Mutating a nanobody against an FtsK gamma domain-containing protein

The target is an FtsK gamma domain-containing protein from Acinetobacter, possibly a single domain of it: MQNNEDLLQQAILFVQEVEHISVSSLQRKFLIGYQQANKLLECLIEDKICAVDFTPHYGHLVYKQGVSDAKNT

The binder is a nanobody, numbered sequentially along its chain, and starts as: EVQLVESGGGLVQAGGFLRLSCELRGSTFSVDDLAWFRQAPGKEREFVAGMDGFIPTAEFVKGRFTISRDNAKSTVYLQMSSLKPEDTAIYFCARLRGIFASTSPSDFSYWGRGTQVTVSS

Here is the predicted structure of the unmutated complex.
């Protein structure tokens, strides 16, 4: 059985390859059910990896790493 | 901001009862991923009971503690009965980070401040 840390790392890496994600994107990539994929999406939102808002026809915008607003962040 | 707030702790004599509450604030997330841990002085945090899934209640509390929820209040409860002095600890609520069932503290986030339970003999 995979552990949560490994799956979350894989998910973070996967979403960096796309501009938007959705529950169905995660279902297809990780071969998991809707409820599991929805929870995975919630984890990514909580970690600020992607936007909480759903963009119609596109999904949740992925925030690209290494770019931050601010003088010293 | 997501926050878990524990309450309901206190001083109780052995054999007594307490009900702890954990309220999820700042989120529309389900409480199905919440779990209770406890930590006695000088000891590691240990899993007590989980709201969801196939995780059995910890052996040291078997038959004495029951977990439940009230979705309308975004709250999970830990009903404690037949309390023993060894149940004395700070009780924490936390939310599972991930999709696989776990009893490891490292898989949980948004730890509350905890609520003290003291059971006197």
């Amino acid at each position: 059985m995979q552990n949560n840390e490994d799956l979350l790392q894989q998910a973070i890496l996967f979403v960096q390859e796309v501009e938007h994600i959705s529950v169905s994107s995660l279902q297809r990539k990780f071969l998991i059910g809707y409820q599991q994929a929805n929870k995975l999406l919630e984890c990514l939102i909580e970690d600020k990896i992607c936007a909480v808002d759903f963009t119609p026809h596109y999904g949740h915008l992925v925030y690209k790493q290494g770019v931050s607003d601010a003088k010293n962040t | 901001e997501v926050q878990l707030v524990e309450s309901g702790g206190g001083l109780v004599q052995a054999g007594g009862f307490l009900r702890l509450s954990c309220e999820l604030r700042g989120s529309t997330f389900s409480v199905d991923d919440l779990a209770w841990f406890r930590q006695a002085p000088g000891k590691e945090r240990e899993f007590v009971a989980g709201m969801d899934g196939f995780i059995p209640t910890a052996e040291f509390v078997k038959g004495r503690f029951t977990i439940s929820r009230d979705n309308a209040k975004s709250t999970v409860y830990l009903q404690m009965s037949s309390l023993k002095p060894e149940d004395t600890a700070i009780y924490f609520c936390a939310r599972l980070r991930g999709i696989f069932a776990s009893t490891s503290p490292s898989d949980f986030s948004y730890w509350g401040r905890g609520t003290q339970v003291t059971v006197s003999s």

All structures and binding effects here come from computer prediction, and none from laboratory measurement.

Claim: the p.Phe29Asp/p.Phe100Pro mutant is a better binder than the starting design. Agree or disagree?

Prediction: Disagree; it binds far worse, with no reliable pose. In the starting binder, Phe29 in CDR1 rests on target Glu42 and Glu46, which would probably repel an aspartate. Phe100 in CDR3 covers target Gln2, Asn3, Asn4 and Leu7 and makes a backbone hydrogen bond to Asn4, an arrangement proline could distort. Either mutation could be responsible.

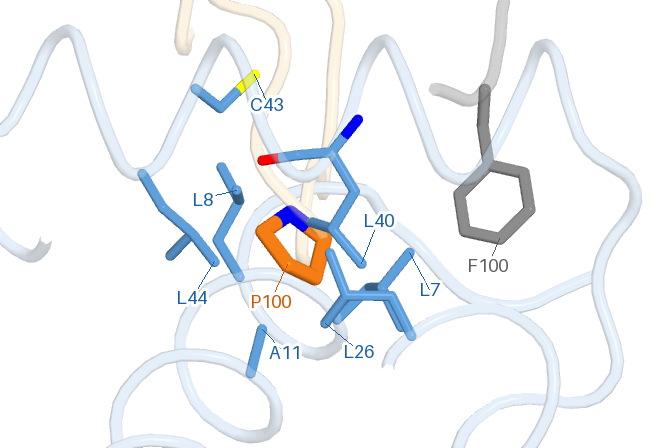
p.Phe100Pro laid onto the earlier pose near target Leu7, Leu8 and Leu40, with the old side chain gray, the new one orange and target residues blue. Dashes in these pictures mark polar contacts in a single prediction; the discussion ignores those that don't recur across predictions.

How does the p.Leu96Val/p.Asp107Ser mutant stack up against the running best, still the starting design?

Prediction: Far behind it, and it finds no dependable placement. Both mutations lie in CDR3, where Leu96 makes a backbone hydrogen bond to target Lys39 and Asp107 only grazes target Asn4 and Glu5. Valine's branching near the backbone or the lost charge might reshape the loop, but the contacts do not settle it.

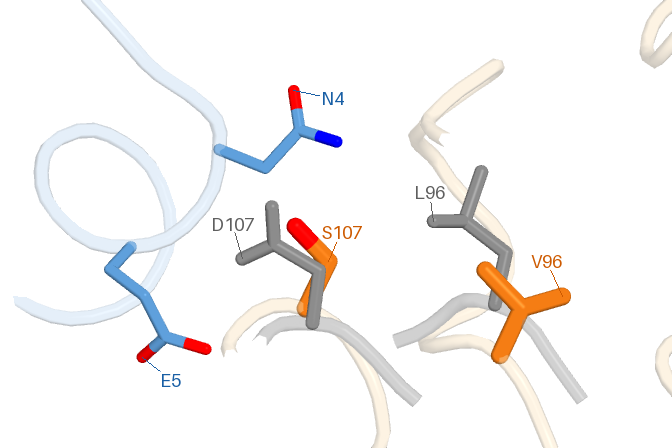
p.Leu96Val/p.Asp107Ser with target Asn4 and Glu5.

Is p.Gly98Arg an upgrade?

Prediction: No, a large downgrade, leaving the pose uncertain. Gly98 in CDR3 lightly touches target Asn4, Leu8, Lys39 and Cys43. There may be little room for a side chain among them, or the loop may need a bend that only glycine makes easily.

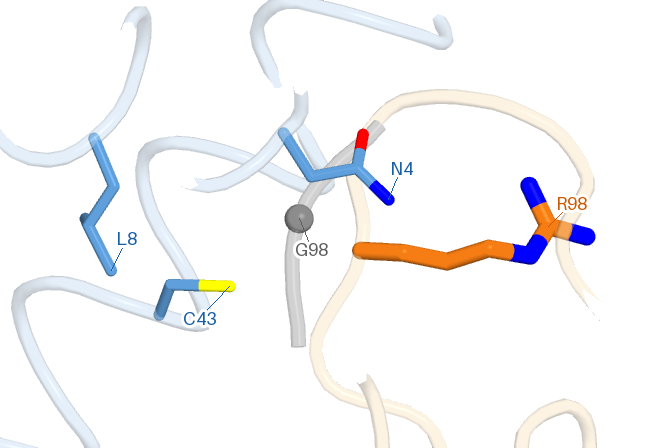
p.Gly98Arg with target Asn4, Leu8 and Cys43.

Does p.Arg97His sacrifice predicted binding strength?

Prediction: No, strength improves, and this mutant becomes the running best. Arg97 in CDR3 lay against target Leu8 and formed a salt bridge with Asp47. His97 hydrogen-bonds to that aspartate and sits against target Cys43. A compact polar ring seems to fit well enough to outweigh the lost charge pair.

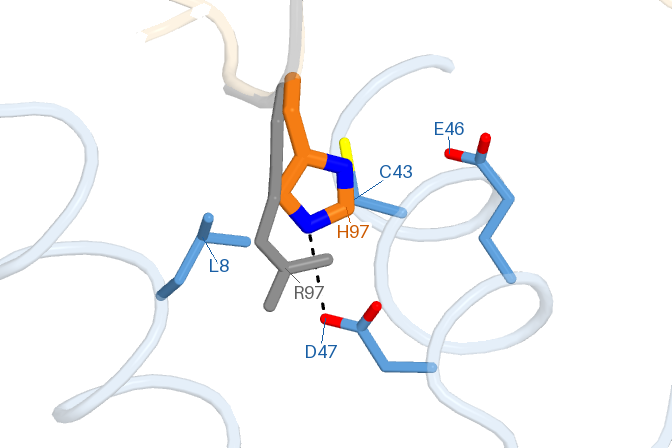
p.Arg97His with target Leu8, Cys43, Glu46 and Asp47.

Does p.Phe100Pro alone improve binding to the target?

Prediction: No, it makes binding far worse, and no trustworthy pose emerges. Proline removes the aromatic ring lying over the target's N-terminal residues and constrains the binder's backbone where it bonds to target Asn4. This mutation could therefore account for the first mutant's result, although that does not clear p.Phe29Asp.

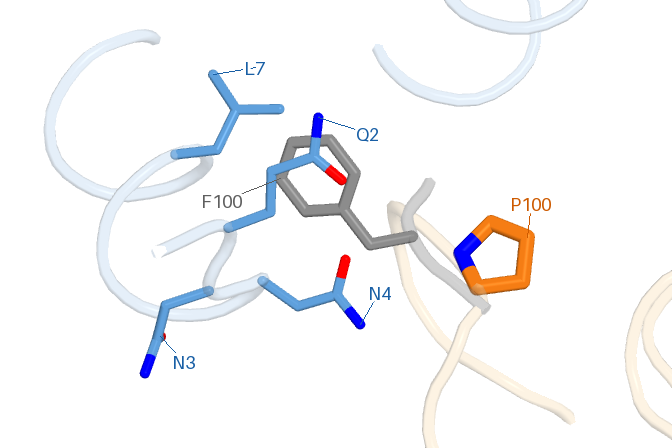
p.Phe100Pro laid onto the earlier pose beside target Gln2, Asn3, Asn4 and Leu7.

How would you characterise the impact of p.Phe54Tyr/p.Arg95Tyr/p.Gly98Phe/p.Asp107Leu on the bound state?

Prediction: The bound state is greatly destabilised, with no well-defined pose. Phe54 in CDR2 was resting on target Gln35 and Lys39, and Asp107 on target Asn4. Arg95 in CDR3 held salt bridges to target Glu42 and Glu46, which tyrosine cannot make, while phenylalanine adds bulk at binder position 98. Those last two mutations are plausible causes, but neither is isolated.

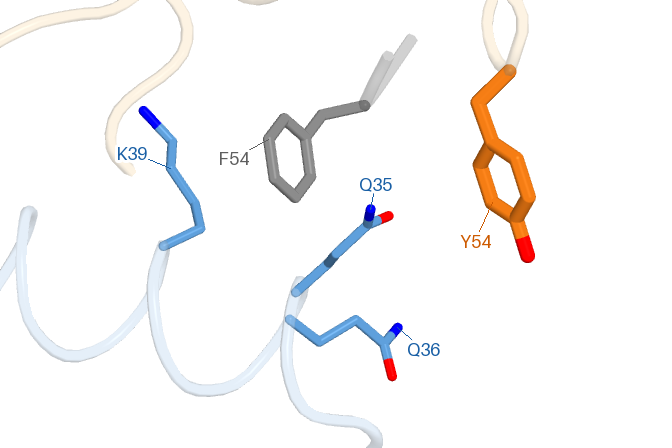
p.Phe54Tyr laid onto the earlier pose beside target Gln35, Gln36 and Lys39.

Claim: the p.Phe29Leu/p.Asp33Arg mutant is a better binder than the running best. Agree or disagree?

Prediction: Agree, it binds better and takes over as the running best. Asp33 in CDR1 paired with target Lys39 but sat close to the like-charged Glu42. Arg33 instead bridges to target Glu42 and Glu46 while lying against Lys39 and Cys43. Leu29 keeps the phenylalanine's contacts and adds target Ile45.

Elsewhere in the binder, Ser30 gains hydrogen bonds to target Glu42 and Val2 reaches Glu46. Arg95 is no longer close to the like-charged target Lys39, and Leu96 loses its bond to that lysine. Better charge matching is an appealing explanation, though the two mutations share the result.

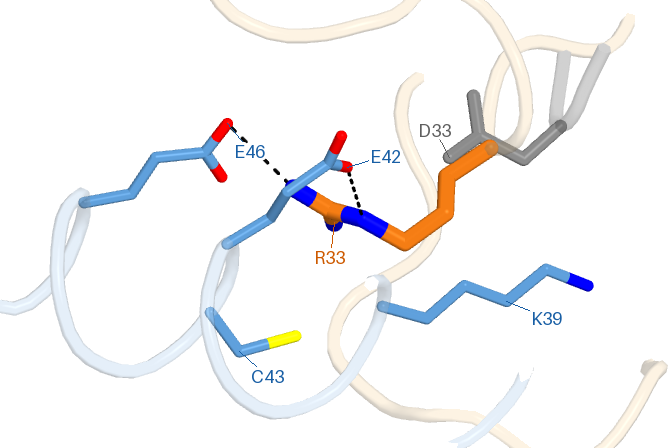
p.Asp33Arg with target Lys39, Glu42, Cys43 and Glu46.

How does the p.Ser27Leu/p.Arg33Ala/p.Leu96Ile/p.His97Tyr mutant stack up against the running best?

Prediction: Far behind it, with no credible docking position. Binder Ser27 had no lasting target contact, and Leu96 only brushed target Asn4 and Cys43. Alanine gives up Arg33's salt bridges, and tyrosine may be too long for His97's place among target Leu8, Cys43 and Asp47. The blame cannot be divided.

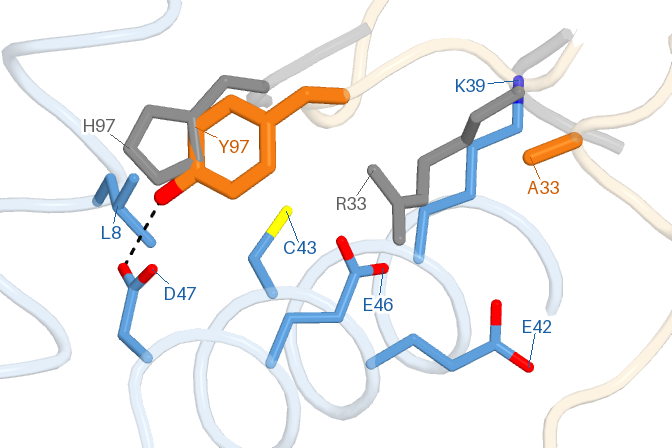
p.Arg33Ala/p.His97Tyr with target Leu8, Lys39, Glu42, Cys43, Glu46 and Asp47.

Is p.Arg33Asn an upgrade?

Prediction: No, a steep downgrade, and the pose becomes unreliable. Asparagine is polar but short and neutral, so it cannot replace the salt bridges to target Glu42 and Glu46. Polarity alone appears insufficient here.

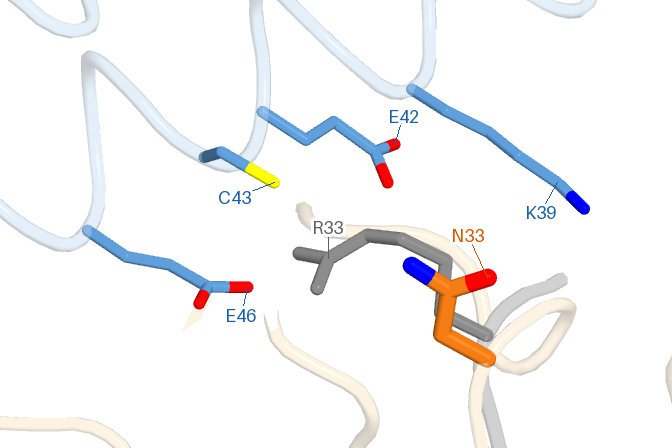
p.Arg33Asn with target Lys39, Glu42, Cys43 and Glu46.

Does p.Arg95Lys sacrifice predicted binding strength?

Prediction: No, strength is roughly preserved, and the running best keeps Arg95. Lysine retains the packing and salt bridge with target Glu46 but not the bridge to Glu42. Binder Leu29 also slips off target Ile45, and Ser30 loses its backbone bond to Glu42. Keeping a positive charge beside Glu46 seems to be enough.

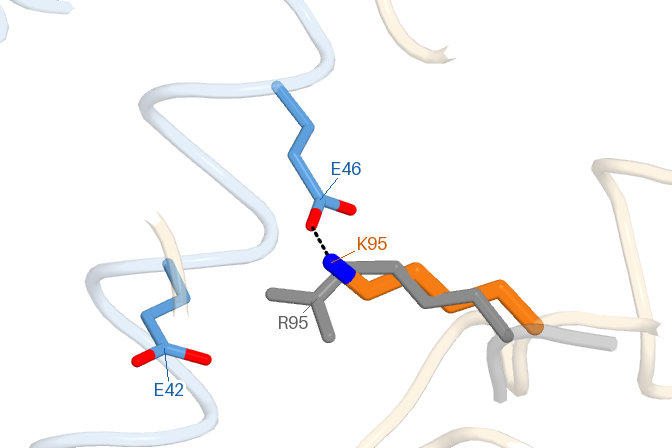
p.Arg95Lys with target Glu42 and Glu46.

Does p.Leu29Tyr/p.Gly98Ser improve binding to the target?

Prediction: No, it makes binding much worse, and the binder has no settled placement. Tyrosine needs more space than Leu29 against target Glu42, Ile45 and Glu46, although the similarly sized phenylalanine fitted in the starting design. That casts some suspicion on replacing Gly98, even with small serine, but this pair cannot prove it.

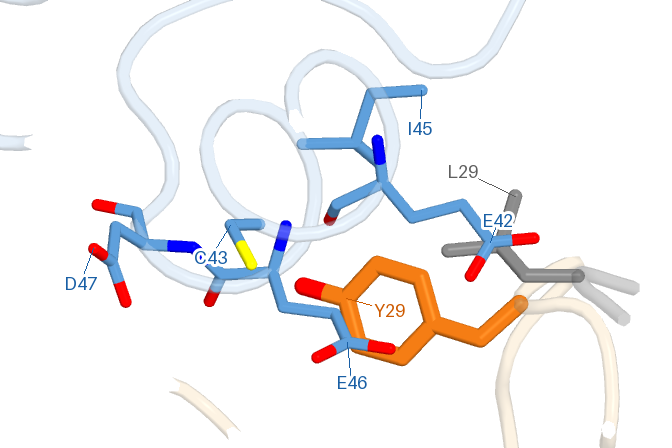
p.Leu29Tyr laid onto the earlier pose near target Glu42, Ile45 and Glu46.

How would you characterise the impact of p.Arg95Gln on the bound state?

Prediction: The bound state is strongly destabilised, with no convincing pose. Glutamine can donate hydrogen bonds but cannot form Arg95's salt bridges to target Glu42 and Glu46. Since lysine was tolerated, positive charge is probably what this position needs.

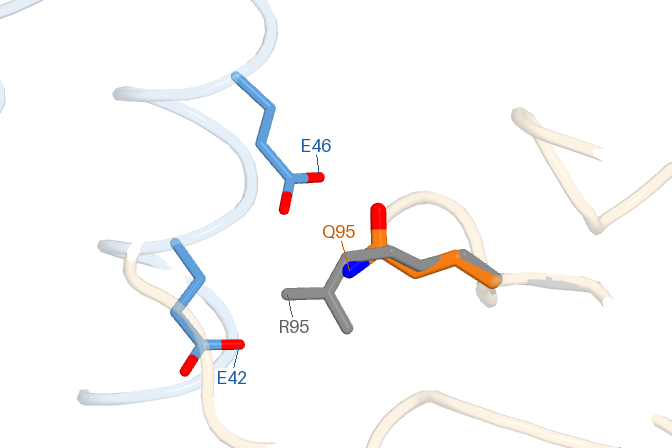
p.Arg95Gln laid onto the earlier pose beside target Glu42 and Glu46.

Claim: the p.Leu34Met mutant is a better binder than the running best. Agree or disagree?

Prediction: Agree, it binds better and is carried forward as the running best. Neither side chain at this CDR1 position makes sustained contact with the target, although binder Ile99 regains a contact with target Ile32. Methionine may adjust the packing beneath the loops, but direct contacts do not explain the gain.

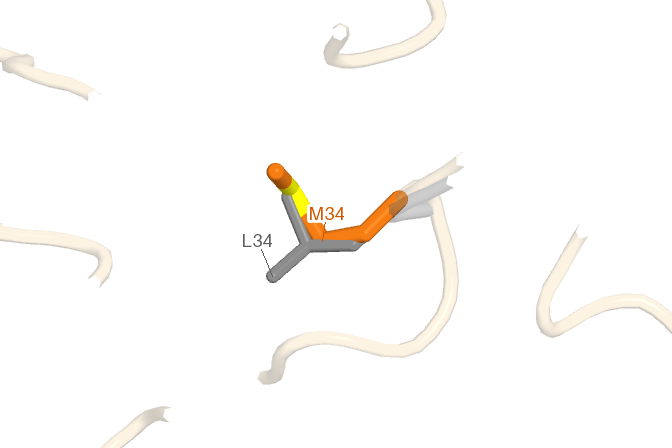
p.Leu34Met, with no target residue near enough to draw.

How does the p.Arg33Leu mutant stack up against the running best?

Prediction: Far behind it. Leucine still rests on target Lys39 but loses Cys43 and the salt bridges to Glu42 and Glu46. Binder Val2 and Tyr110 also lose, respectively, packing and a hydrogen bond with target Glu46, and Ile99 leaves target Ile32. Hydrophobic contact apparently cannot stand in for arginine's charge and reach.

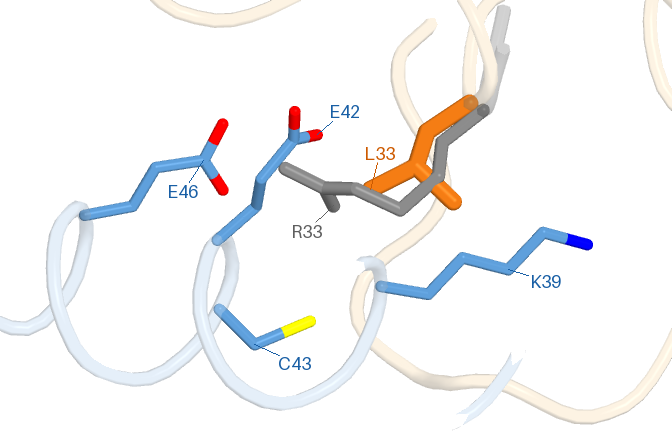
p.Arg33Leu with target Lys39, Glu42, Cys43 and Glu46.

Is p.Leu29Val/p.Gly53Ser/p.Phe100Tyr/p.Phe108Tyr an upgrade?

Prediction: Yes, an upgrade, and all four mutations enter the running best. Val29 only skims target Glu42, giving up leucine's broader contact, while neighbouring binder Thr28 picks up target Ile45. Tyr100 keeps the phenylalanine's packing and its backbone bond to target Asn4. Binder positions 53 in CDR2 and 108 in CDR3 have no persistent target contact before or after. A shift in CDR1 may help, but no single mutation can be credited.

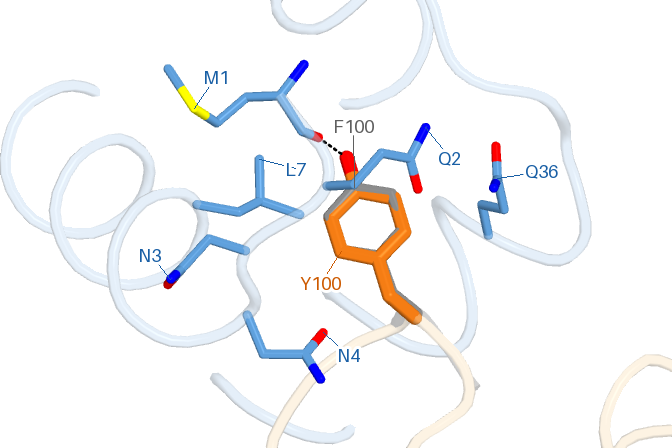
p.Phe100Tyr with target Gln2, Asn3, Asn4, Leu7 and Gln36.

Does p.Thr57Ser sacrifice predicted binding strength?

Prediction: No, strength is about the same, and the running best retains Thr57. Neither residue engages the target from this CDR2 position, so removing a methyl group plausibly matters little.

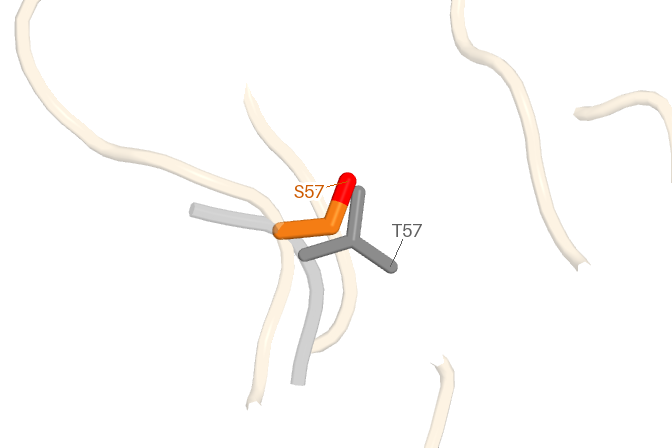
p.Thr57Ser, with no target residue in drawing range.

Does p.Arg33Asp/p.Tyr100Phe improve binding to the target?

Prediction: No, it makes binding far worse. Both mutations restore starting residues. Asp33 recovers its salt bridge to target Lys39 but forfeits arginine's bridges to Glu42 and Glu46, whereas Phe100 makes the same contacts as tyrosine. Binder Leu96 again bonds to target Lys39 and Asp107 meets Asn4, but Arg95 is back near the positive Lys39. Binder Val2, Ser27 and Thr28 lose target Glu46, Val52 and Glu42, respectively. The charge reversal is the likelier cause, given the single mutants at position 33.

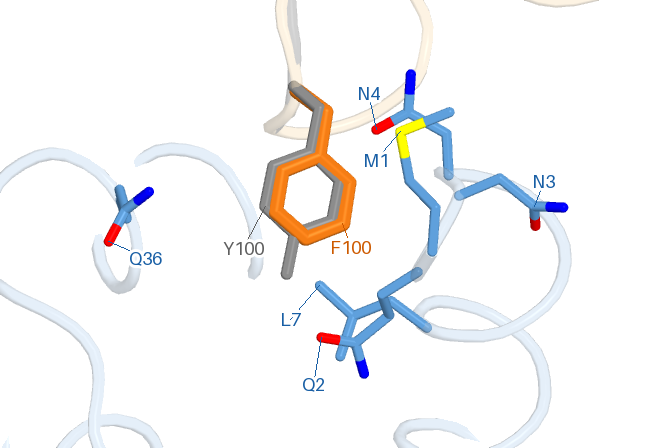
p.Tyr100Phe with target Gln2, Asn3, Asn4, Leu7 and Gln36.

How would you characterise the impact of p.Phe54Ser on the bound state?

Prediction: The bound state is essentially unaltered, and the running best keeps Phe54. This ring lay on target Gln35 and Lys39 in an earlier design but no longer makes steady contact, and neither does serine. That probably explains why it can be spared.

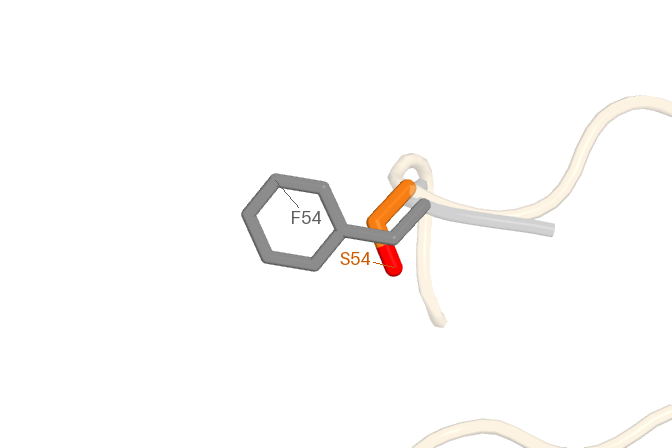
p.Phe54Ser, with no target residue close enough to show.

The overall best design carries p.Phe29Val/p.Asp33Arg/p.Leu34Met/p.Gly53Ser/p.Arg97His/p.Phe100Tyr/p.Phe108Tyr. It is predicted to bind far better than the starting design, with a confidently modelled interface.

Its sequence is: EVQLVESGGGLVQAGGFLRLSCELRGSTVSVDRMAWFRQAPGKEREFVAGMDSFIPTAEFVKGRFTISRDNAKSTVYLQMSSLKPEDTAIYFCARLHGIYASTSPSDYSYWGRGTQVTVSS

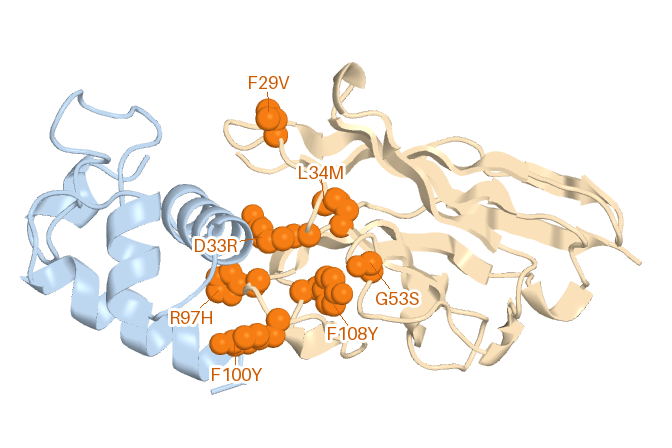
The whole final complex, with the target pale blue, the binder pale orange and side chains that differ from the start as orange spheres.

The predictions favour a binder that meets the target's helical acidic patch, Glu42 and Glu46, with positive charge: arginine at position 33, and arginine or lysine at 95. In the final model, binder Asp52 pairs with target Lys39, while Glu1 pairs with target Lys48. Binder Val2, Thr28 and Tyr110 add contacts around target Glu46.

In CDR3, the predictions favour histidine over arginine at position 97, hydrogen-bonded to target Asp47, and an aromatic ring at 100 over the target's N-terminus. Between them lie Gly98 and the never-mutated Ile99, whose hydrophobic side chain meets target Leu7, Ile32, Gln36, Lys39 and Leu40. Away from the interface, methionine is preferred to leucine at binder position 34, and serine is tolerated at 54 and 57.

The predictions argue against neutral or acidic residues at binder position 33, loss of charge at 95 and proline at 100. They also suggest leaving Gly98 alone: every mutant that replaced it fared far worse, although only arginine was tried by itself.